The binder in this series covers a stretch of ribosome recycling factor from Gammaproteobacteria that takes in a lysine-bearing helix, an arginine-rich loop with its flanking strands, and a C-terminal helix where hydrophobic and charged side chains sit together. It is an 84-residue minibinder that meets this surface with two helices.

Target sequence: MKGQSEDKHIIHLPSLIHRIGGDNVKKAKLIAKENGCELKRVRRSRNWQVSGEPCAQRKLSDSLNFSEPEAFQYLIRKIDERLVIINENSESREEQLKKLVFENPNITLAELMAMTNCSIAEARLARFTADLL

Starting binder: SNLTISIMKTILKILYLKLKSEKEKWEKKESKYSDIILEAESNPGDPENQKKIKYYWKKANKVSEKLEMLEALMEAVYVAYDGL

Modelled complex:
């Protein structure tokens, strides 16, 4: 169960250094940051990942394509493939839950689960994190 | 008493935030070591860069262990909070 990404906003990039080279990974890290994304190494792994909101990831893909489309081809393809799968207006479930709790302070866990099809654990975490703010 | 439970919940929230702050400090170290490794990986034929990769990989693994411990502690604090 653990060890694979469950987050909608994480795109896995196996063998990134091998595919595009270290220099291009350095460039991509800067471009990702400029577009609100983070490109980083997975802990204890030679694999990489890029995290960010889907709209930011779309901007990142566009920026990489404008910069050096052949050099970043592997990275662009992985991002574009993931974005096709993700609903265009979809926020992460965690972000959706936080927004609902913020907008409806009296919302129940049952209502959160019914509206978002989340687990009770996810609903409880969202309430907890909302109370931290 | 309800007051005691309320105080305990507040303390657990504070502890959670302190652990989160500590995790962020170690994440900066993780990022620093990852950048050093990446720089060395850009010219891997250099024997000195091979030594840097090996050395900083070991340091990064120790940071990962610390981060996993902090995350486990944060989870435990949340579980305690949720159980009140």

The structures and the effect of every substitution are inferred from computer predictions, with nothing measured at the bench. Each mutant is built on and compared with the template, meaning the best design so far, which at first is the starting binder.

K13, in the binder's first helix, rests against L132 near the end of the target chain. Is the K13T mutant worth pursuing for binding? Not for binding, which is predicted to be about unchanged. Threonine makes no consistent contact, and some other contacts fall away, while binder E65 gains a salt bridge to target R44. The gains and losses may simply cancel, and the template keeps K13.

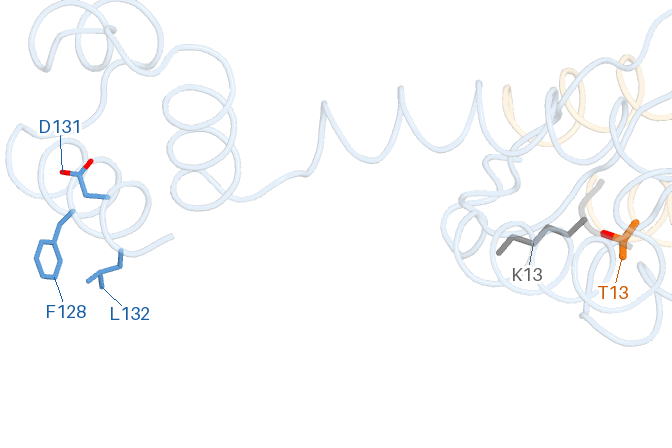
K13T beside target F128, D131 and L132, with the old side chain in gray, the new one in orange and the target's residues in blue. Throughout, dashed lines are the polar contacts of just the one model drawn; the text counts only contacts that most of the models share.

Further along that helix, S34 only grazes target R41 and W48. Does S34W improve binding, or is it a liability? It is predicted to be a liability. The mutant cannot be placed on the target with confidence, so there are no new contacts to interpret. One plausible reading is that tryptophan needs more room than this spot offers.

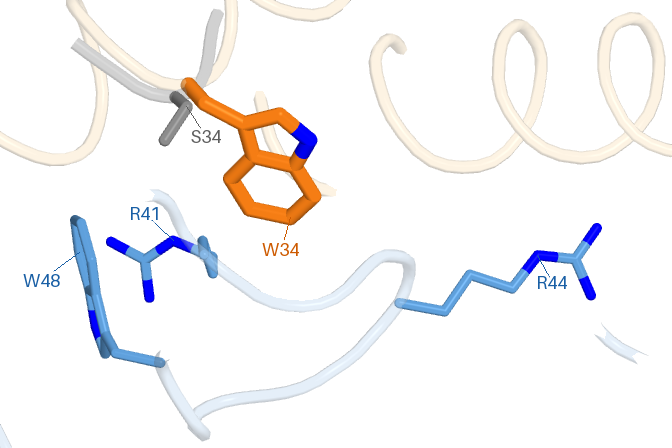
S34W with target R41, R44 and W48.

N61, in the binder's second helix, is just within reach of target R44. Does N61D hurt or help? Neither, according to the prediction. The aspartate forms a salt bridge with R44, as does binder E65, so the contacts alone don't explain the lack of a gain. N61 stays.

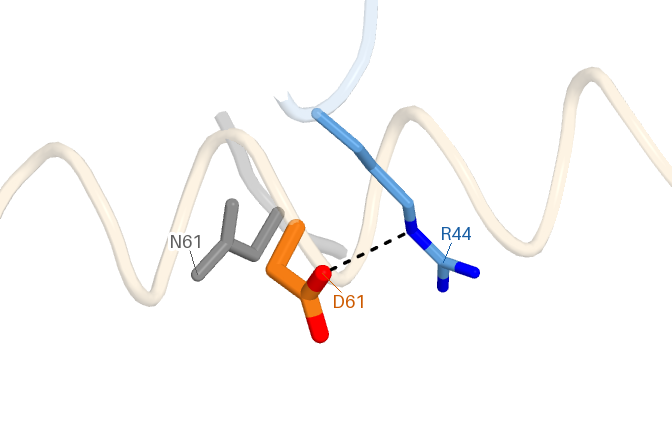
N61D next to target R44.

Binder E30 forms a salt bridge with R43 in the target's loop. Is E30G worth pursuing? No, it is expected to bind worse, and no reliable bound arrangement emerges. Glycine removes the negative charge and also tends to destabilize helices, so either effect could be responsible.

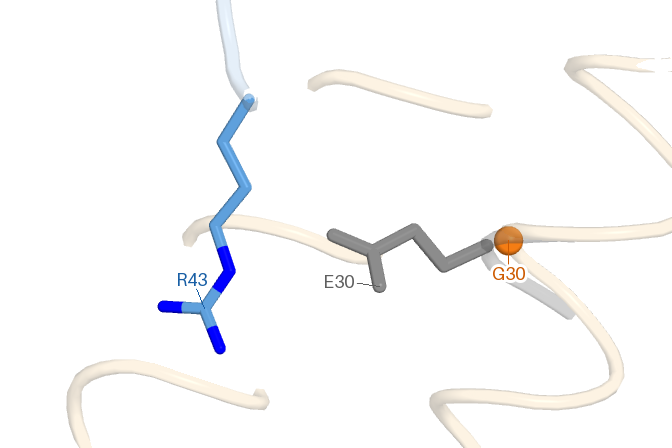
E30G and target R43.

Another acid in the first helix, E39, pairs with target K26. Is E39W an improvement or a liability? A liability, by the prediction. The binder's placement again becomes uncertain. Giving up a charge pair for a bulky, uncharged ring probably suits this lysine poorly, and the starting binder remains the template.

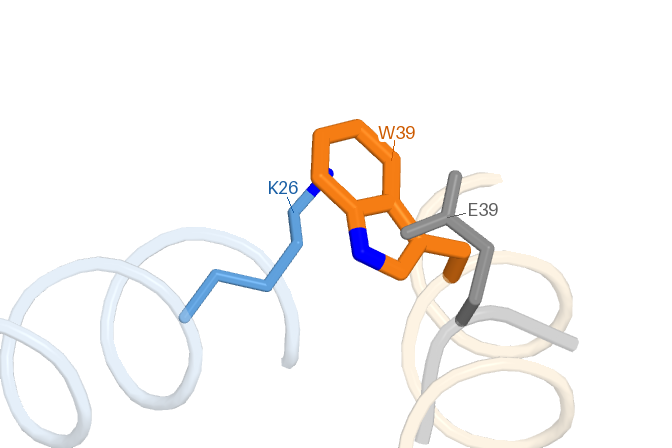
E39W alongside target K26.

Near the end of the second helix, Y78 leans on target F128 and hydrogen bonds to the backbone of target L125. Does Y78V hurt or help? It helps predicted binding, and this mutant becomes the template.

Valine gives up the hydrogen bond but nestles among target R124, L125 and F128. Nearby, binder Y81 now meets target D131, and binder D82 gains a salt bridge to target R127. A compact hydrophobic side chain seems to let this end of the binder settle more snugly against the target's C-terminal helix.

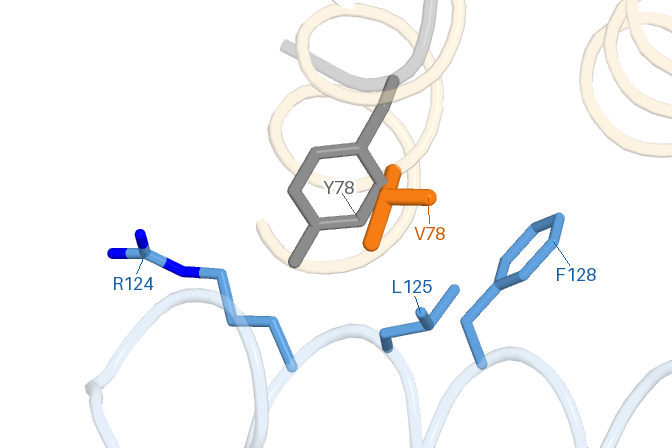
Y78V among target R124, L125 and F128.

In the new template, W57 of the second helix lies against target R41, R44 and S45. Is the W57F mutant worth pursuing? Yes, it is predicted to bind better, and F57 joins V78 in the template. Phenylalanine sits against target R41 and R46. Arginine offers a flat charged head and a hydrocarbon stem, both good surfaces for an aromatic ring, and the smaller ring may fit these two more comfortably.

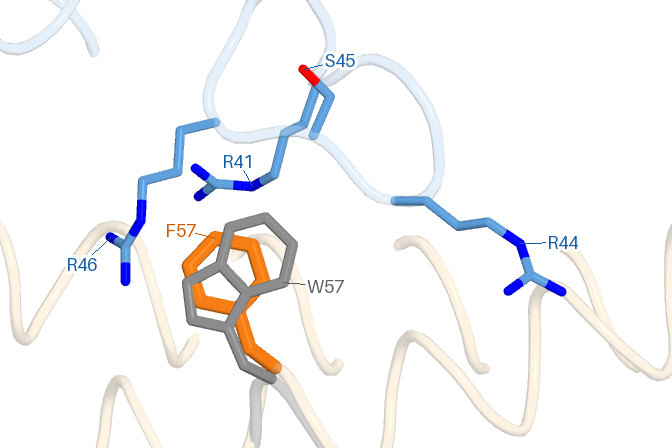
W57F with target R41, R44, S45 and R46.

F57's partners on the target, R41 and R46, are both positively charged. Does F57D improve binding, or is it a liability? It is modelled as a liability. Aspartate does form a salt bridge with R41, but that arginine loses its salt bridge to binder E41 and its hydrogen bond to the backbone of binder S34. The new charge appears to compete for an arginine that already has partners, while sacrificing the ring's packing.

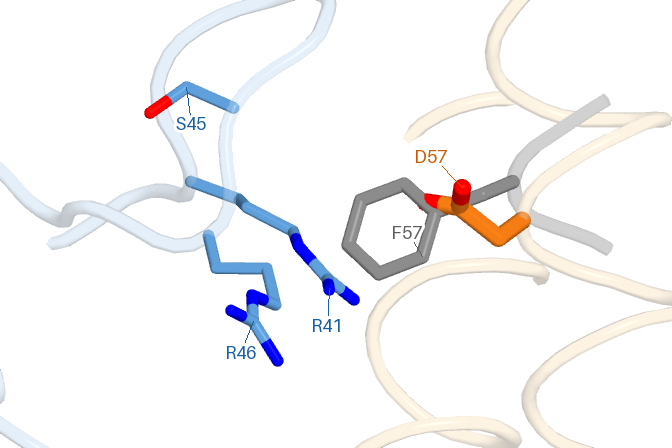
F57D near target R41, S45 and R46.

Back in the first helix, L38 is tucked among target G22, V25, K26 and W48. Does L38D hurt or help? It hurts, with a large drop in predicted binding.

Aspartate keeps the contact with target W48 but leaves G22, V25 and K26, instead touching I17 and forming a salt bridge with R41. Binder S34 and I37 lose their hold on that arginine. The likely cost lies in putting a charge, which prefers water, where leucine fills a largely nonpolar patch. L38 stays.

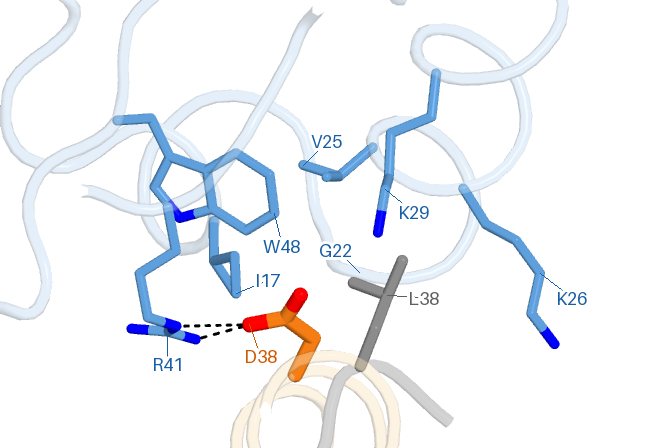
L38D with target I17, G22, V25, K26, K29, R41 and W48.

The template still has F57 against target R41 and R46. Is F57E, with a longer reach than aspartate, worth pursuing? No, its computed binding is worse than the template's. Glutamate forms a salt bridge with target R46, but binder S34 and I37 lose contact with target R41, and binder L38 with target G22. Taken together, the two acids suggest that nonpolar packing is worth more here than an opposite charge.

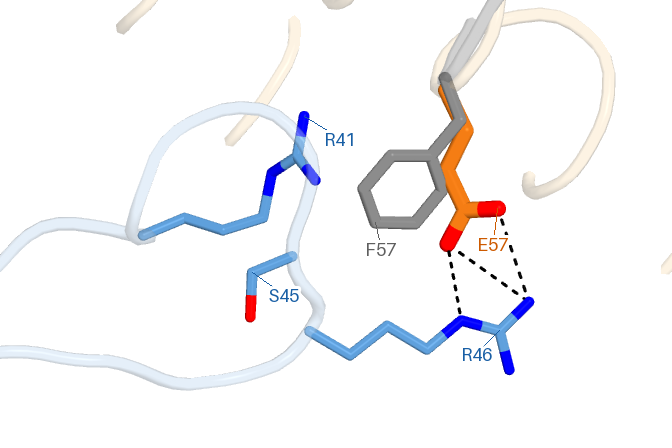
F57E beside target R41, S45 and R46.

E71, in the second helix, forms a salt bridge with target R43, the same arginine that binder E30 engages. Does E71T improve binding, or is it a liability? The prediction makes it a liability. Threonine finds no lasting contact, and the salt bridge between binder D35 and target K29 also disappears. A short, neutral side chain presumably cannot replace glutamate's reach and charge, so E71 is kept.

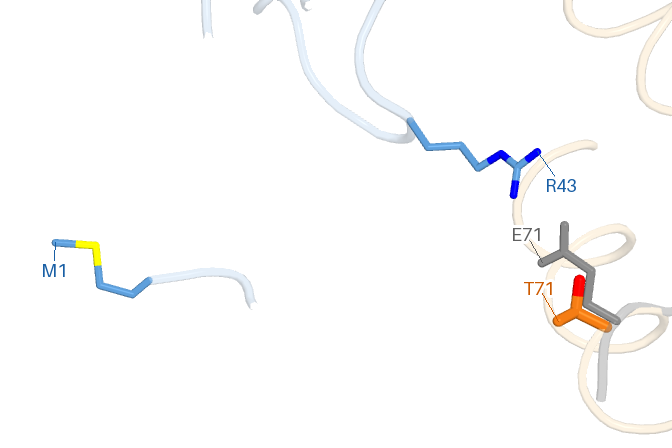
E71T with target M1 and R43.

Methionine offers a flexible, nonpolar alternative to the F57 ring that lies on target R41 and R46. Does F57M hurt or help? Neither: predicted binding is about the same, and F57 stays.

Methionine touches target S45 and R46. Elsewhere, binder L38, E41 and N61 gain packing, while binder S42 loses its hydrogen bonding to target D23. Since methionine matches phenylalanine, which beats tryptophan and both acids, position 57 seems to favor a hydrophobic side chain of moderate size, aromatic or not.

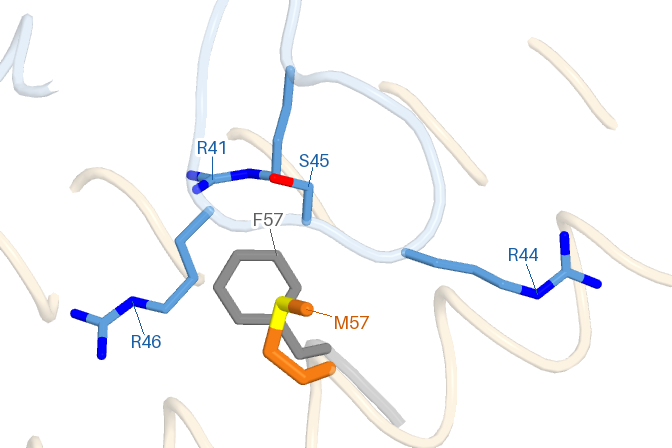
F57M among target R41, R44, S45 and R46.

Close to the binder's C-terminus, D82 forms salt bridges with target R124 and R127. Is D82E worth pursuing? Not for binding, which is expected to stay level. Glutamate lies against both arginines but keeps a salt bridge only with R127. The added packing may offset the lost pairing, and the template retains D82.

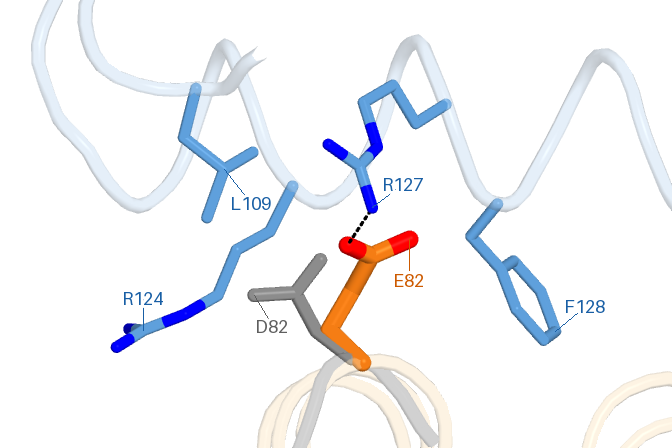
D82E with target L109, R124, R127 and F128.

Y16, in the first helix, sits against target F128 and L132. Is Y16F an improvement or a liability? Neither, as it is predicted to be neutral. Phenylalanine keeps those contacts and also reaches target L125. The ring apparently does the work, with little owed to the hydroxyl, and Y16 stays.

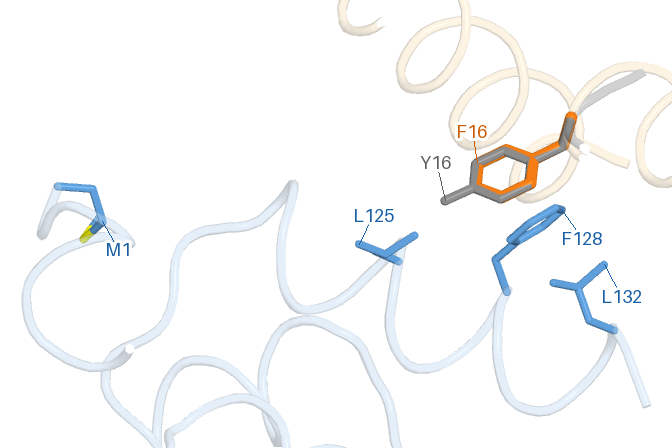
Y16F near target M1, L125, F128 and L132.

Binder Y81 touches target F128 and D131 and makes a hydrogen bond to the latter. Does Y81V hurt or help? Neither, in the modelled complex. Valine holds on to F128 and lets go of D131, which forms a salt bridge with binder K13 instead. That exchange may make up for the smaller side chain, and the template is unchanged.

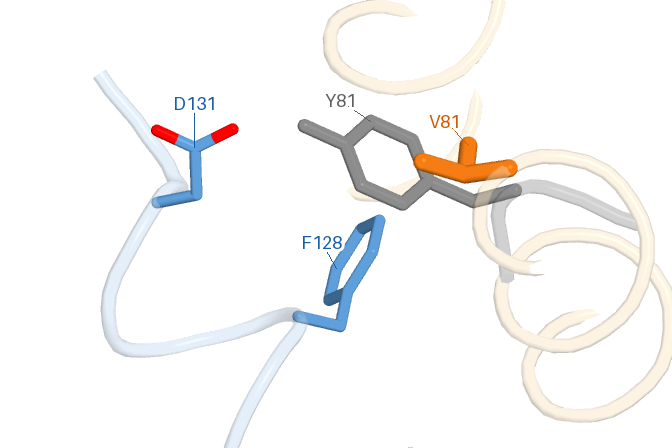
Y81V beside target F128 and D131.

Lysine in place of the same tyrosine puts a positive charge next to target F128 and D131. Is the Y81K mutant worth pursuing? Not for predicted binding, which hardly moves. Lysine lies along both residues and forms a salt bridge with D131, as does binder K13. Tyrosine, valine and lysine all keep contact with F128, which may be why the position is so tolerant. Y81 remains.

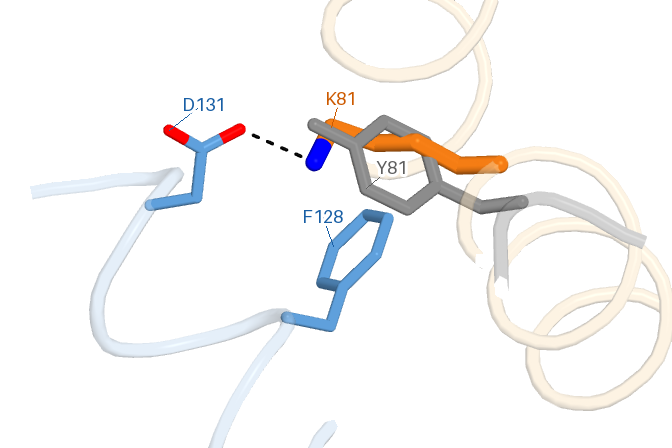
Y81K with target F128 and D131.

In the middle of the second helix, the template's E65 only brushes target R44. Does E65D improve binding, or is it a liability? It improves predicted binding and is carried forward. Aspartate forms a salt bridge with R44, which binder E68 also engages. Because the charge is unchanged, geometry is the likely reason: the shorter side chain may hold its carboxylate more steadily by the arginine.

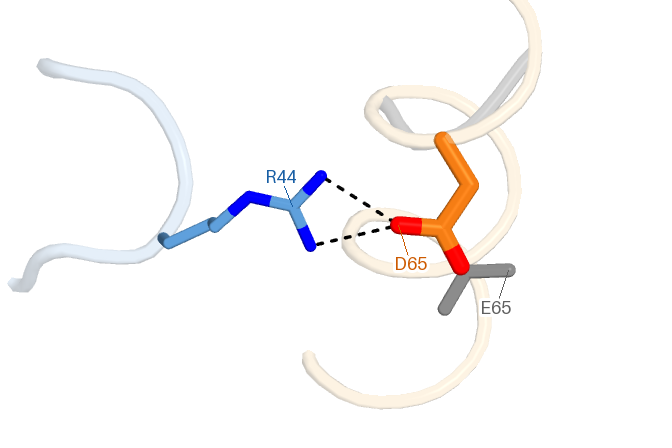
E65D next to target R44.

That makes W57F/E65D/Y78V the best design of the series. It has a confidently modelled interface and is predicted to bind far better than the starting binder.

Final binder: SNLTISIMKTILKILYLKLKSEKEKWEKKESKYSDIILEAESNPGDPENQKKIKYYFKKANKVSDKLEMLEALMEAVVVAYDGL

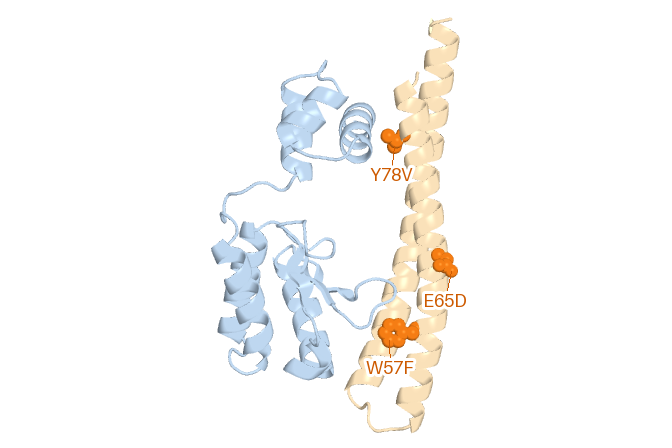
The whole final complex, with the target in pale blue, the binder in pale orange and the side chains of W57F/E65D/Y78V as orange spheres.

For this target, the predictions favor well-fitted hydrophobic side chains surrounded by carefully placed acids. On the binder, that means leucine at 38 for the patch around target V25 and W48, phenylalanine or methionine at 57 beside target R46, and a compact valine at 78 against target R124, L125 and F128. Among the binder's acids, E30 and E71 pair with target R43, E39 with target K26, and D65 with target R44. Binder positions 13, 16, 61, 81 and 82 accept the alternatives tried with little predicted change.

The predictions disfavor tryptophan at binder position 34 and the substitutions that remove the acids at 30, 39 and 71. They also disfavor acids at 57 and especially 38: even on a surface this rich in arginine, a new salt bridge appears to be a poor trade for good hydrophobic packing.